The target is a bacterial FHA domain-containing protein: MKLTKCASGHFYDADKYPECPYCNTGLQTDSSIVRSGAAEENPEETPVEPAVPAAAPAGPVAGWLVVLDGEAKGRDLRLGVGRTFLGLNKDGTPVTLSADAPLSLRQAVLVYDGEAKTYTLLPGSSQELCYLGDTALLEPQELAGEETLRLGTATLKFVPFCGPDFSW

The starting binder is a nanobody: EVQLVESGGGLVQPGGSLTLSCAASGSISNIYSMAWYRQAPGKKRELVAEIWPFDFPYYMDSVKGRFTISRDNAKNSVYLQMNSLRAEDTAVYYCAADITDEDGGQSEHWGQGTLVTVSS

Folding the sequences together gives this model.
Amino acid sequence: MKLTKCASGHFYDADKYPECPYCNTGLQTDSSIVRSGAAEENPEETPVEPAVPAAAPAGPVAGWLVVLDGEAKGRDLRLGVGRTFLGLNKDGTPVTLSADAPLSLRQAVLVYDGEAKTYTLLPGSSQELCYLGDTALLEPQELAGEETLRLGTATLKFVPFCGPDFSW
Amino acid sequence: EVQLVESGGGLVQPGGSLTLSCAASGSISNIYSMAWYRQAPGKKRELVAEIWPFDFPYYMDSVKGRFTISRDNAKNSVYLQMNSLRAEDTAVYYCAADITDEDGGQSEHWGQGTLVTVSS
Repeated sequence: MKLTKCASGHFYDADKYPECPYCNTGLQTDSSIVRSGAAEENPEETPVEPAVPAAAPAGPVAGWLVVLDGEAKGRDLRLGVGRTFLGLNKDGTPVTLSADAPLSLRQAVLVYDGEAKTYTLLPGSSQELCYLGDTALLEPQELAGEETLRLGTATLKFVPFCGPDFSW
Repeated sequence: EVQLVESGGGLVQPGGSLTLSCAASGSISNIYSMAWYRQAPGKKRELVAEIWPFDFPYYMDSVKGRFTISRDNAKNSVYLQMNSLRAEDTAVYYCAADITDEDGGQSEHWGQGTLVTVSS
């Protein structure tokens, strides 16, 4: 892997790509008025807000990411069916982000497909990279179990709950 | 400014097919993901399908095997091929995208929606 940063800020493997595969240098764009979706007032307010918007997944557990080092050693991040958004609190501890969290906070996305029974780790939209082992996460990677992830300075172990012998 | 424009909605009989298209245009540096949501009358908007970089798809359970999402990065476009349509698929379908603009701002953008009606 030759980790390279393009002029637009994307990281890519220069050994695989002669130029950034995330930059689209195609034809000119059309212009028009952009309109937001319907306003749905969300009255949800908690007395104590976390440093970043966080949410545990609803529904049945699919696995965990367990912190192996630092001040958060031994804490787990619960993984659910579907998408789990991963990032860091302001103090550098790992967190599962709510779907409404700013896109710049998503360092990775872990997807459990309950029908395929597969766990896939995807790079997030953040400028901050997630690592799988010693390798920067630049493309989707299927996880089998026992992989080590790194978010910032935190190291996490991936522990699946579902597999060939159990699923919901 | 960024805009998303959907097309391809219409009236179709149960068991029929439609292809939805959505094109993003404007001040775009990067599109991380593109998605289709739908909202039926009296129901909350729900994610139908999403496609991430390297064409990695995700589908809600009720559409797996019937719907296929794809994207064309050169055209900043996403498509939803809908097969074996059912009455419960009737909804307004919205395109959404996670976009970085040319000033580096990252935000979710939405189209205006296209109506799909499945009725005999």

Residues are numbered sequentially along each chain, not by an antibody scheme. All structures and binding effects described here are computed, not measured.

The site spans target strands and the loops and helices around them. From the binder's CDR2, W52, F56 and Y58 cover a patch that includes target V111 and L122, while F54 reaches target Y17, Y22, E139 and P140. In CDR1, Y32 lies along target P123 to S125, and in CDR3, Q106 meets target L103, S104 and S125. Salt bridges join binder E50, K64 and D98 to target R83, D113 and R106, respectively. Each trial modifies the working design, the best sequence so far, which is initially the starting nanobody.

Once D98L is introduced, the interaction with the target is predicted to weaken. Binder D98 rests against target L103 and pairs with the positive charge of R106. Leucine could suit the first neighbour but cannot form a salt bridge with the second, which may explain the loss. The variant has no reliably placed complex to confirm this.

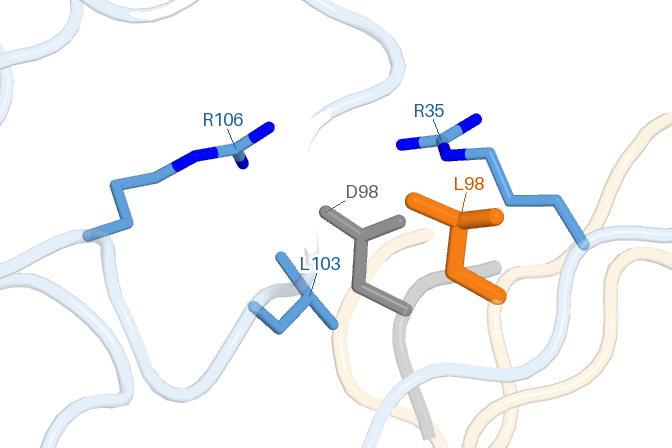
D98L near target R35, L103 and R106, with the old side chain in gray, the new one in orange and target residues in blue. Throughout, dashed lines are the polar contacts of just the one model drawn; the text goes by what most predictions agree on, which may be fewer bonds.

The F54G/G104R variant, modelled with the target, is seemingly a much weaker binder. Glycine removes the ring that meets target Y17, Y22, E139 and P140, while arginine adds bulk and charge at a CDR3 position with no stable contact. Losing the ring is a plausible cause, but the replacements come together and the variant's placement is uncertain.

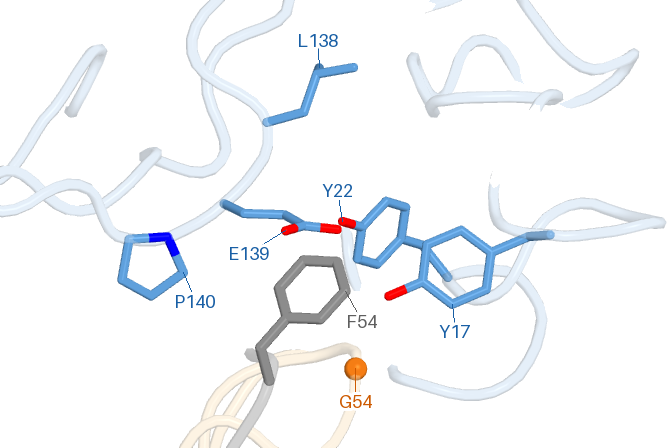
F54G beside target Y17, Y22, E139 and P140.

With F54L alone, predicted binding deteriorates versus the working design. Leucine is still hydrophobic, but it lacks the flat aromatic face that phenylalanine offers to the target's tyrosines and proline. No dependable arrangement of the complex emerges, so a need for that shape is an inference. The starting sequence stays in place.

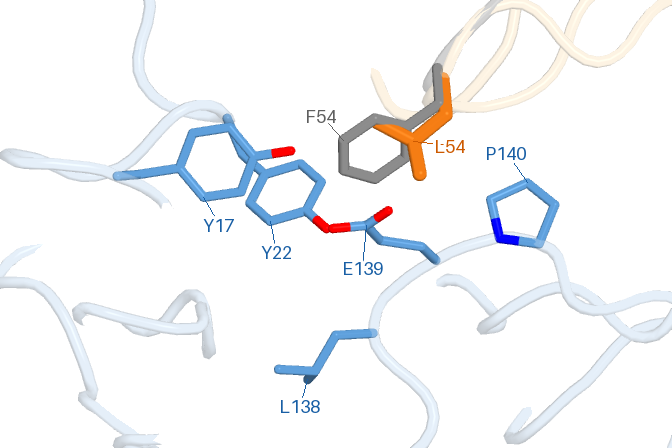
F54L laid onto the earlier design's pose, with target Y17, Y22, E139 and P140.

Once W52F/G105E is introduced, the modelled interaction strengthens greatly. At binder position 52, the smaller ring keeps target R83 and L122 and trades V111 for V109, while E105 in CDR3 only grazes target A38. Elsewhere, binder Y58 gains contact with target R83, binder D61 no longer sits near the like charge of target E115, and binder Q106 loses its hydrogen bond to the backbone of target S104. A closer fit and less repulsion could both help, though neither replacement can be credited alone. Both enter the working design.

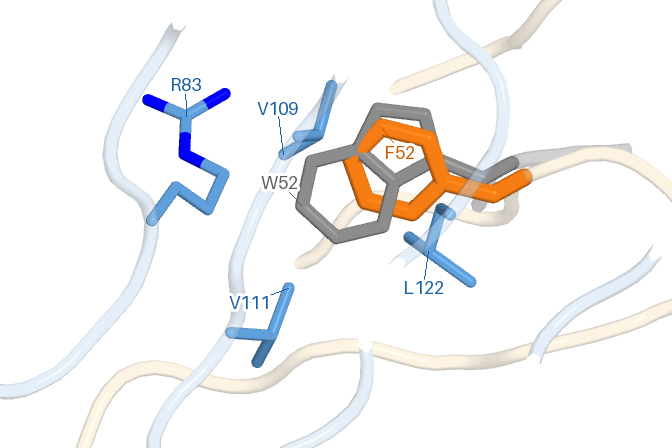
W52F among target R83, V109, V111 and L122.

The E102T variant, modelled in complex with the target, seems about the same as a binder. Neither glutamate nor threonine makes a lasting contact from this CDR3 position, so removing the charge probably changes little at the interface. The working design keeps E102.

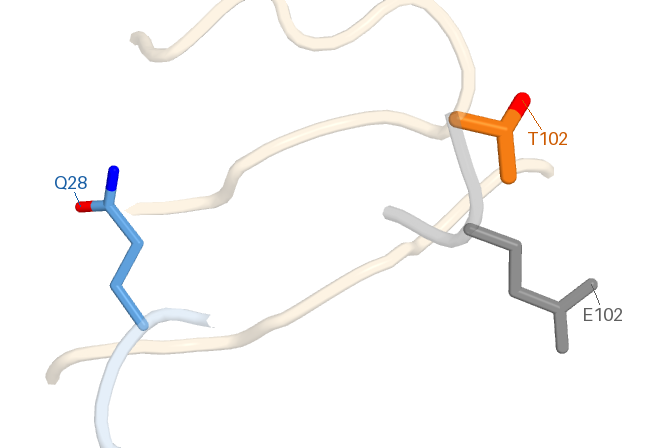
E102T shown with target Q28.

With F52M, predicted binding falls sharply. Binder F52 touches target R83, V109 and L122, whereas methionine retains only L122, and binder Y58 also loses target V111. A flexible chain seems to fill this part of the strand surface less well than a rigid ring, even though both are hydrophobic.

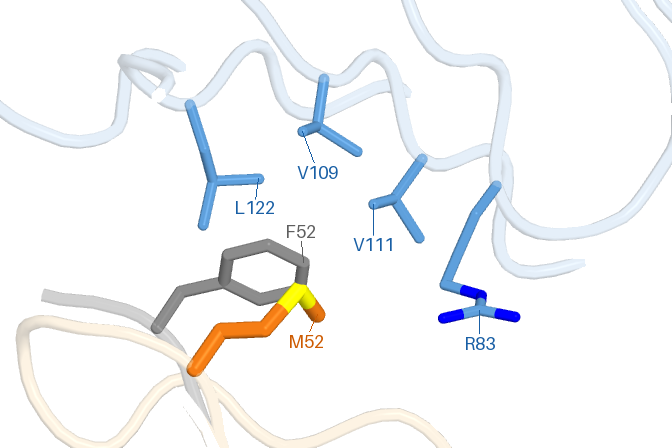
F52M among target R83, V109, V111 and L122.

Once F54G is introduced by itself, the interaction is expected to weaken greatly. The contacts with target Y22, E139 and P140 vanish, the binder shifts, and its Q106 comes away from target L103. This trial separates the glycine from its earlier partner G104R, and suggests that the ring helps to seat the whole binder.

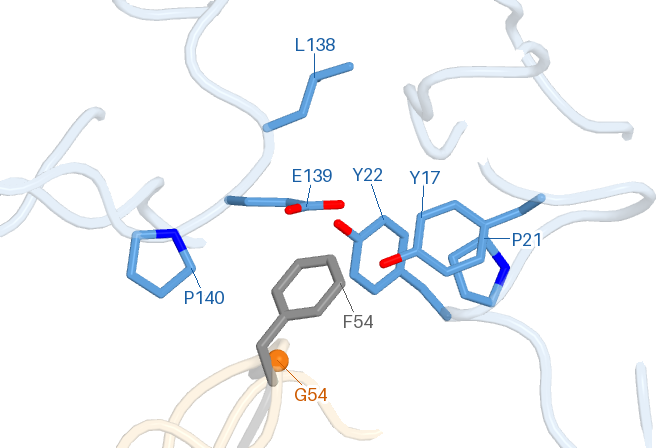
F54G with target Y17, P21, Y22 and L138 to P140.

The F54A/S107G variant appears, in the model, to bind far more weakly. Alanine reaches target P140 but not Y22 or E139, and the binder moves on the site. Binder position 107 only brushes target L103, before and after. A methyl group is probably too small to stand in for the ring, although added flexibility in CDR3 could also contribute.

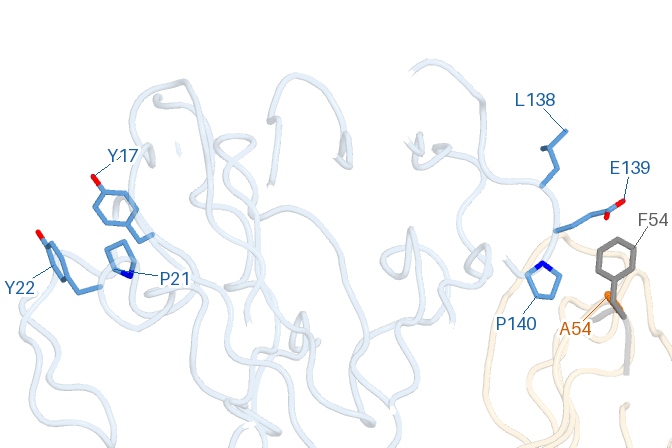
F54A beside target Y22, E139 and P140.

With N30R, predicted binding holds steady versus the working design. This CDR1 asparagine has no persistent partner, and arginine merely skims target S125. The binder's placement changes, but the new charge finds no salt bridge, and the replacement is not kept.

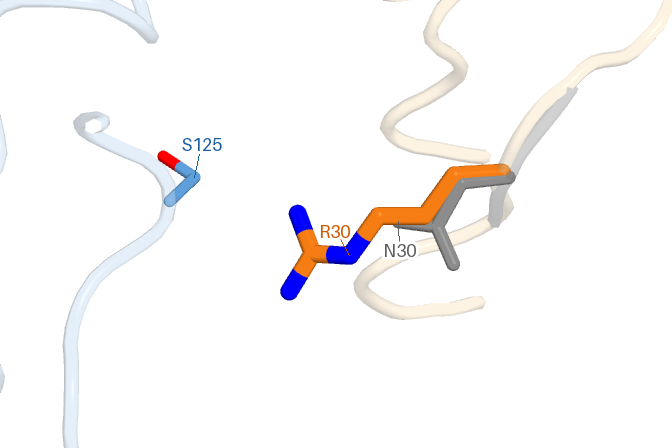
N30R near target S125, with the old binder laid onto the new pose.

Once F54Y/Q106E is introduced, the computed interaction weakens markedly. Tyrosine preserves the contacts with target Y22, E139 and P140 and adds a hydrogen bond to the backbone of L138. Binder residue 106 stays against target L103 but transfers its other packing and its hydrogen bond from target S125 to S104, and the binder shifts. These contacts do not explain so large a loss. Burying a hydroxyl or a charge can be costly, but the trial cannot tell the two apart.

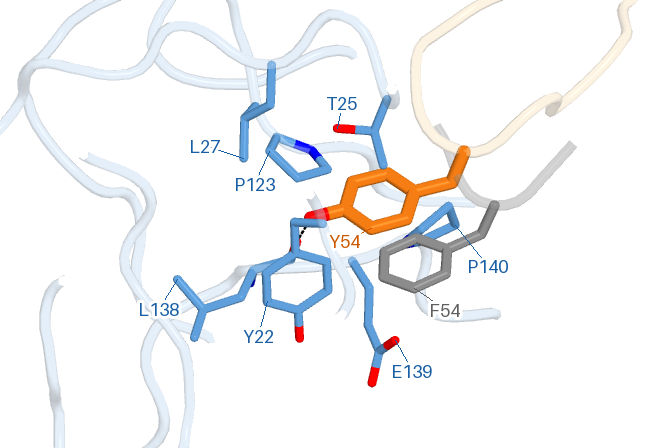
F54Y with target Y22, T25 and L138 to P140.

The S29H variant, modelled in complex with the target, is seemingly a stronger binder. Serine at this CDR1 position has no regular contact, whereas histidine hydrogen-bonds to target T29 and leans on I33. The binder resettles, so that its N30 bonds to the backbone of target G26 and its framework N73 meets target N24, while its Y58 loses target V111. Histidine's longer reach and polar ring probably let it extend the interface, and S29H is carried forward.

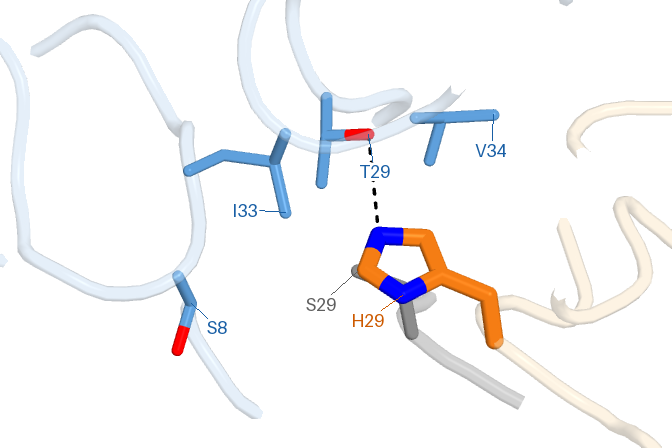
S29H near target S8, T29, I33 and V34.

With Y58L, predicted binding improves over the working design. Leucine lies against target G82 and R83, just as tyrosine does, so the visible differences are elsewhere. Binder Y37, in the framework, gains a hydrogen bond to target R83, while binder F52 and N73 stop packing against target R83 and N24, respectively. The smaller side chain may let the arginine settle more favorably. Y58L joins the working design.

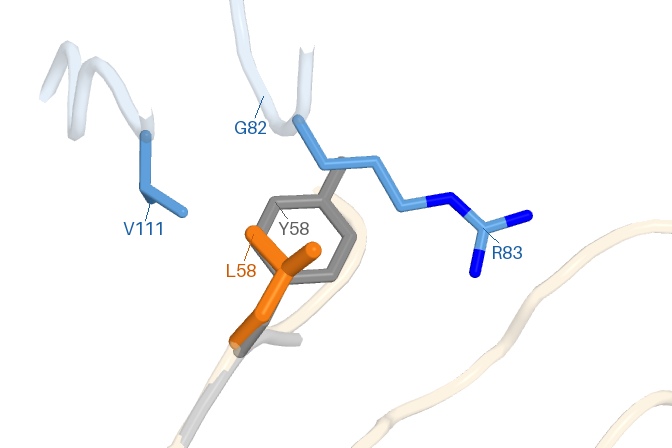
Y58L beside target G82, R83 and V111.

Once F54T/D103H is introduced, the interaction is predicted to weaken. In the working design, binder F54 now also touches target T25 and shares a backbone hydrogen bond with it. Threonine keeps target Y22 and T25 but loses that bond, along with E139 and P140, and binder H103 scarcely reaches target I33. New contacts from binder F56 to target P140 and binder N73 to target T25 apparently do not compensate, though neither replacement is isolated here.

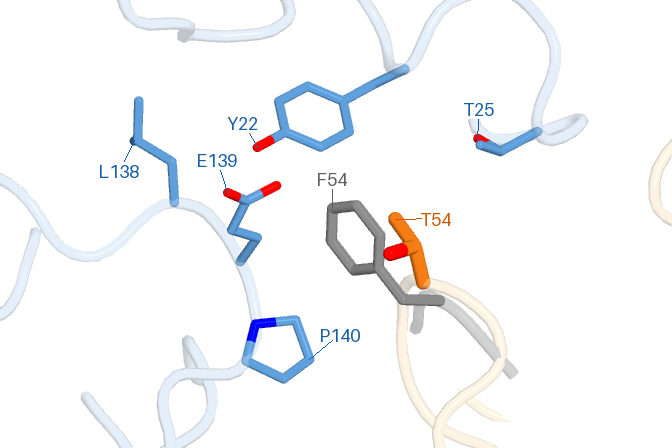
F54T with target Y22, T25, E139 and P140.

The modelled F52M/F54L variant looks like a far weaker binder. Methionine keeps target V109 and L122, and leucine keeps target Y22, E139 and P140 but loses T25. Binder P53 and F56 give up target G26 and V111, respectively, while binder residues 30 to 32 gain contacts with G26. Each replacement was also unfavorable alone in an earlier design, which suggests that touching the same neighbours is not the same as fitting them well.

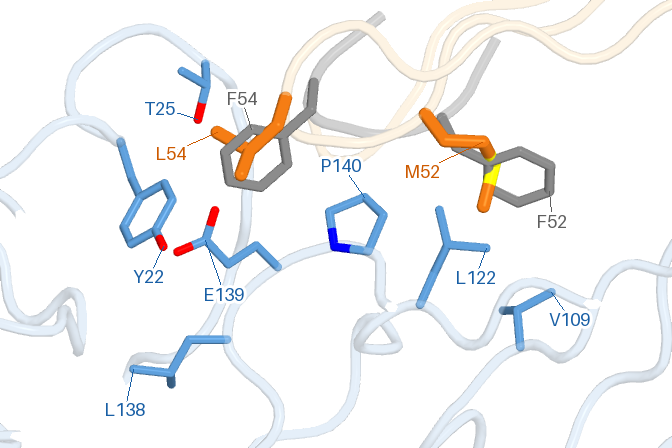
F52M/F54L with target Y22, T25, V109, L122 and P140.

With T100H, computed binding deteriorates steeply. This CDR3 threonine makes only glancing contact with target Q28 and V34, and histidine adds an equally light touch on I33. Further off, binder P53 loses target G26, and binder F54 loses its backbone bond to target T25. The larger residue may disturb the target loop that runs through T25 to Q28.

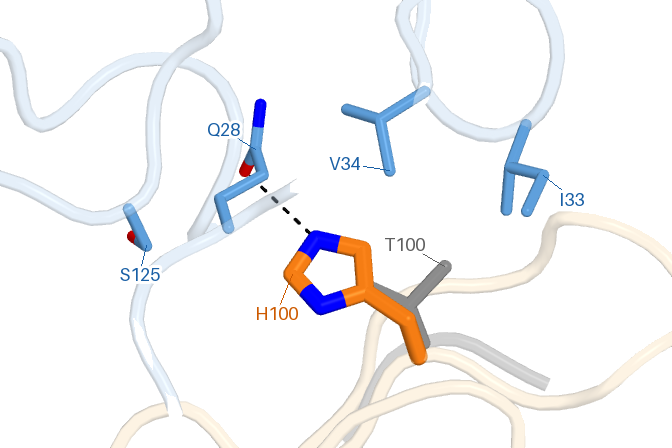
T100H near target Q28, I33, V34 and S125.

Once F52S is introduced, the predicted interaction becomes much weaker. A small polar side chain replaces the ring lying on target V109 and L122, and the binder can no longer be placed with confidence. Serine presumably leaves this hydrophobic patch poorly covered, so F52 stays.

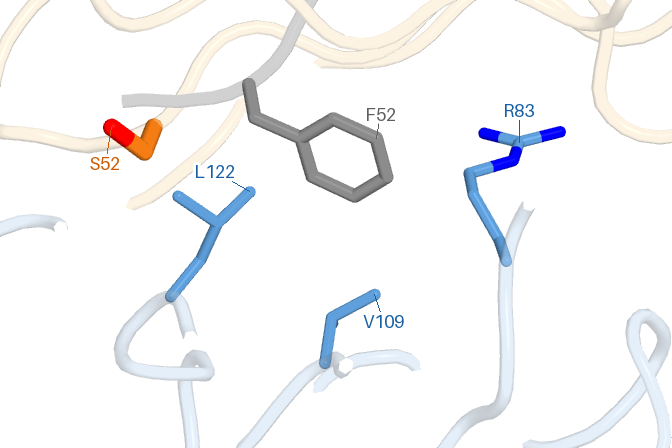
F52S among target R83, V109 and L122.

The T100I variant, modelled in complex with the target, seems to bind much more weakly. Isoleucine turns a marginal contact into packing against target Q28 and I33. However, binder F54 loses its backbone bond to target T25, and the hydrogen bond from binder Q106 moves from target S125 to S104. Both larger residues tried at position 100 cost the T25 bond, hinting that extra bulk here is paid for elsewhere.

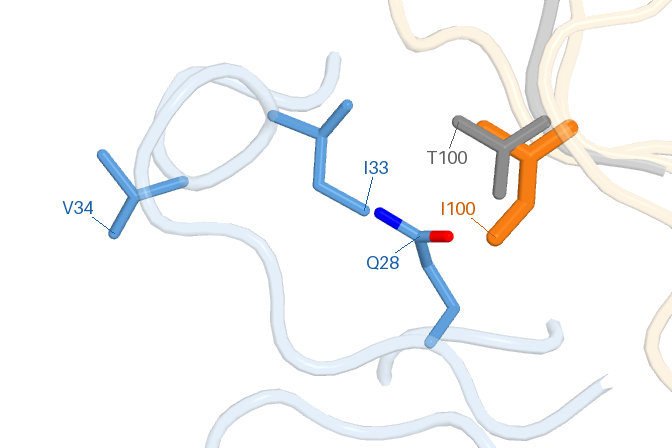
T100I near target Q28, I33 and V34.

The best design overall carries S29H/W52F/Y58L/G105E. Its interface is modelled with confidence, and it is predicted to bind far better than the starting nanobody.

Its sequence is: EVQLVESGGGLVQPGGSLTLSCAASGSIHNIYSMAWYRQAPGKKRELVAEIFPFDFPLYMDSVKGRFTISRDNAKNSVYLQMNSLRAEDTAVYYCAADITDEDGEQSEHWGQGTLVTVSS

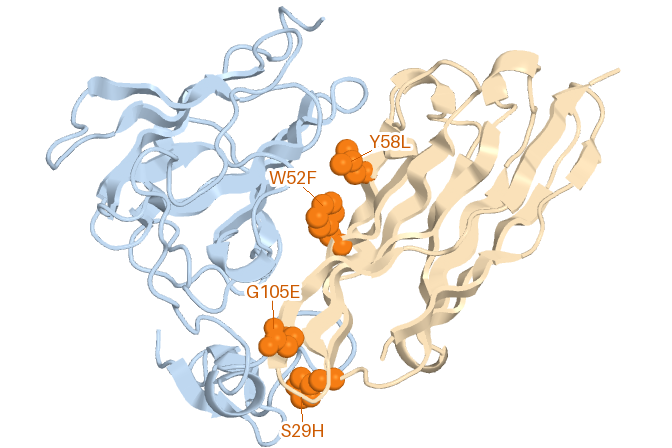
The whole final complex, with the target in pale blue, the binder in pale orange and the S29H/W52F/Y58L/G105E side chains as orange spheres.

For this target, the predictions favor a binder built around aromatic residues in CDR2. Phenylalanine at position 52 covers target V109 and L122, where methionine and serine do much worse; its advantage over tryptophan is seen only together with G105E. Phenylalanine at 54 lies among target Y22, T25, E139 and P140, and every variant that replaces it fares worse, although only glycine and leucine are tested alone. Beside this core, leucine is preferred to tyrosine at binder position 58, against target G82 and R83. At binder position 29, histidine is preferred to serine and reaches target T29 and I33.

The favored design also keeps its polar partners. Binder D98 pairs with target R106, and leucine is a poor substitute. Binder E50 and Y37 hold target R83, binder K64 pairs with target D113, and binder Y32 and Q106 bond to the target backbone at P123 and S125, though no trial isolates these residues. The predictions argue against stripping the rings from positions 52 and 54 or enlarging T100, and they show little return from the charge changes at binder positions 30 and 102. They favor added contacts that leave the CDR2 core well seated.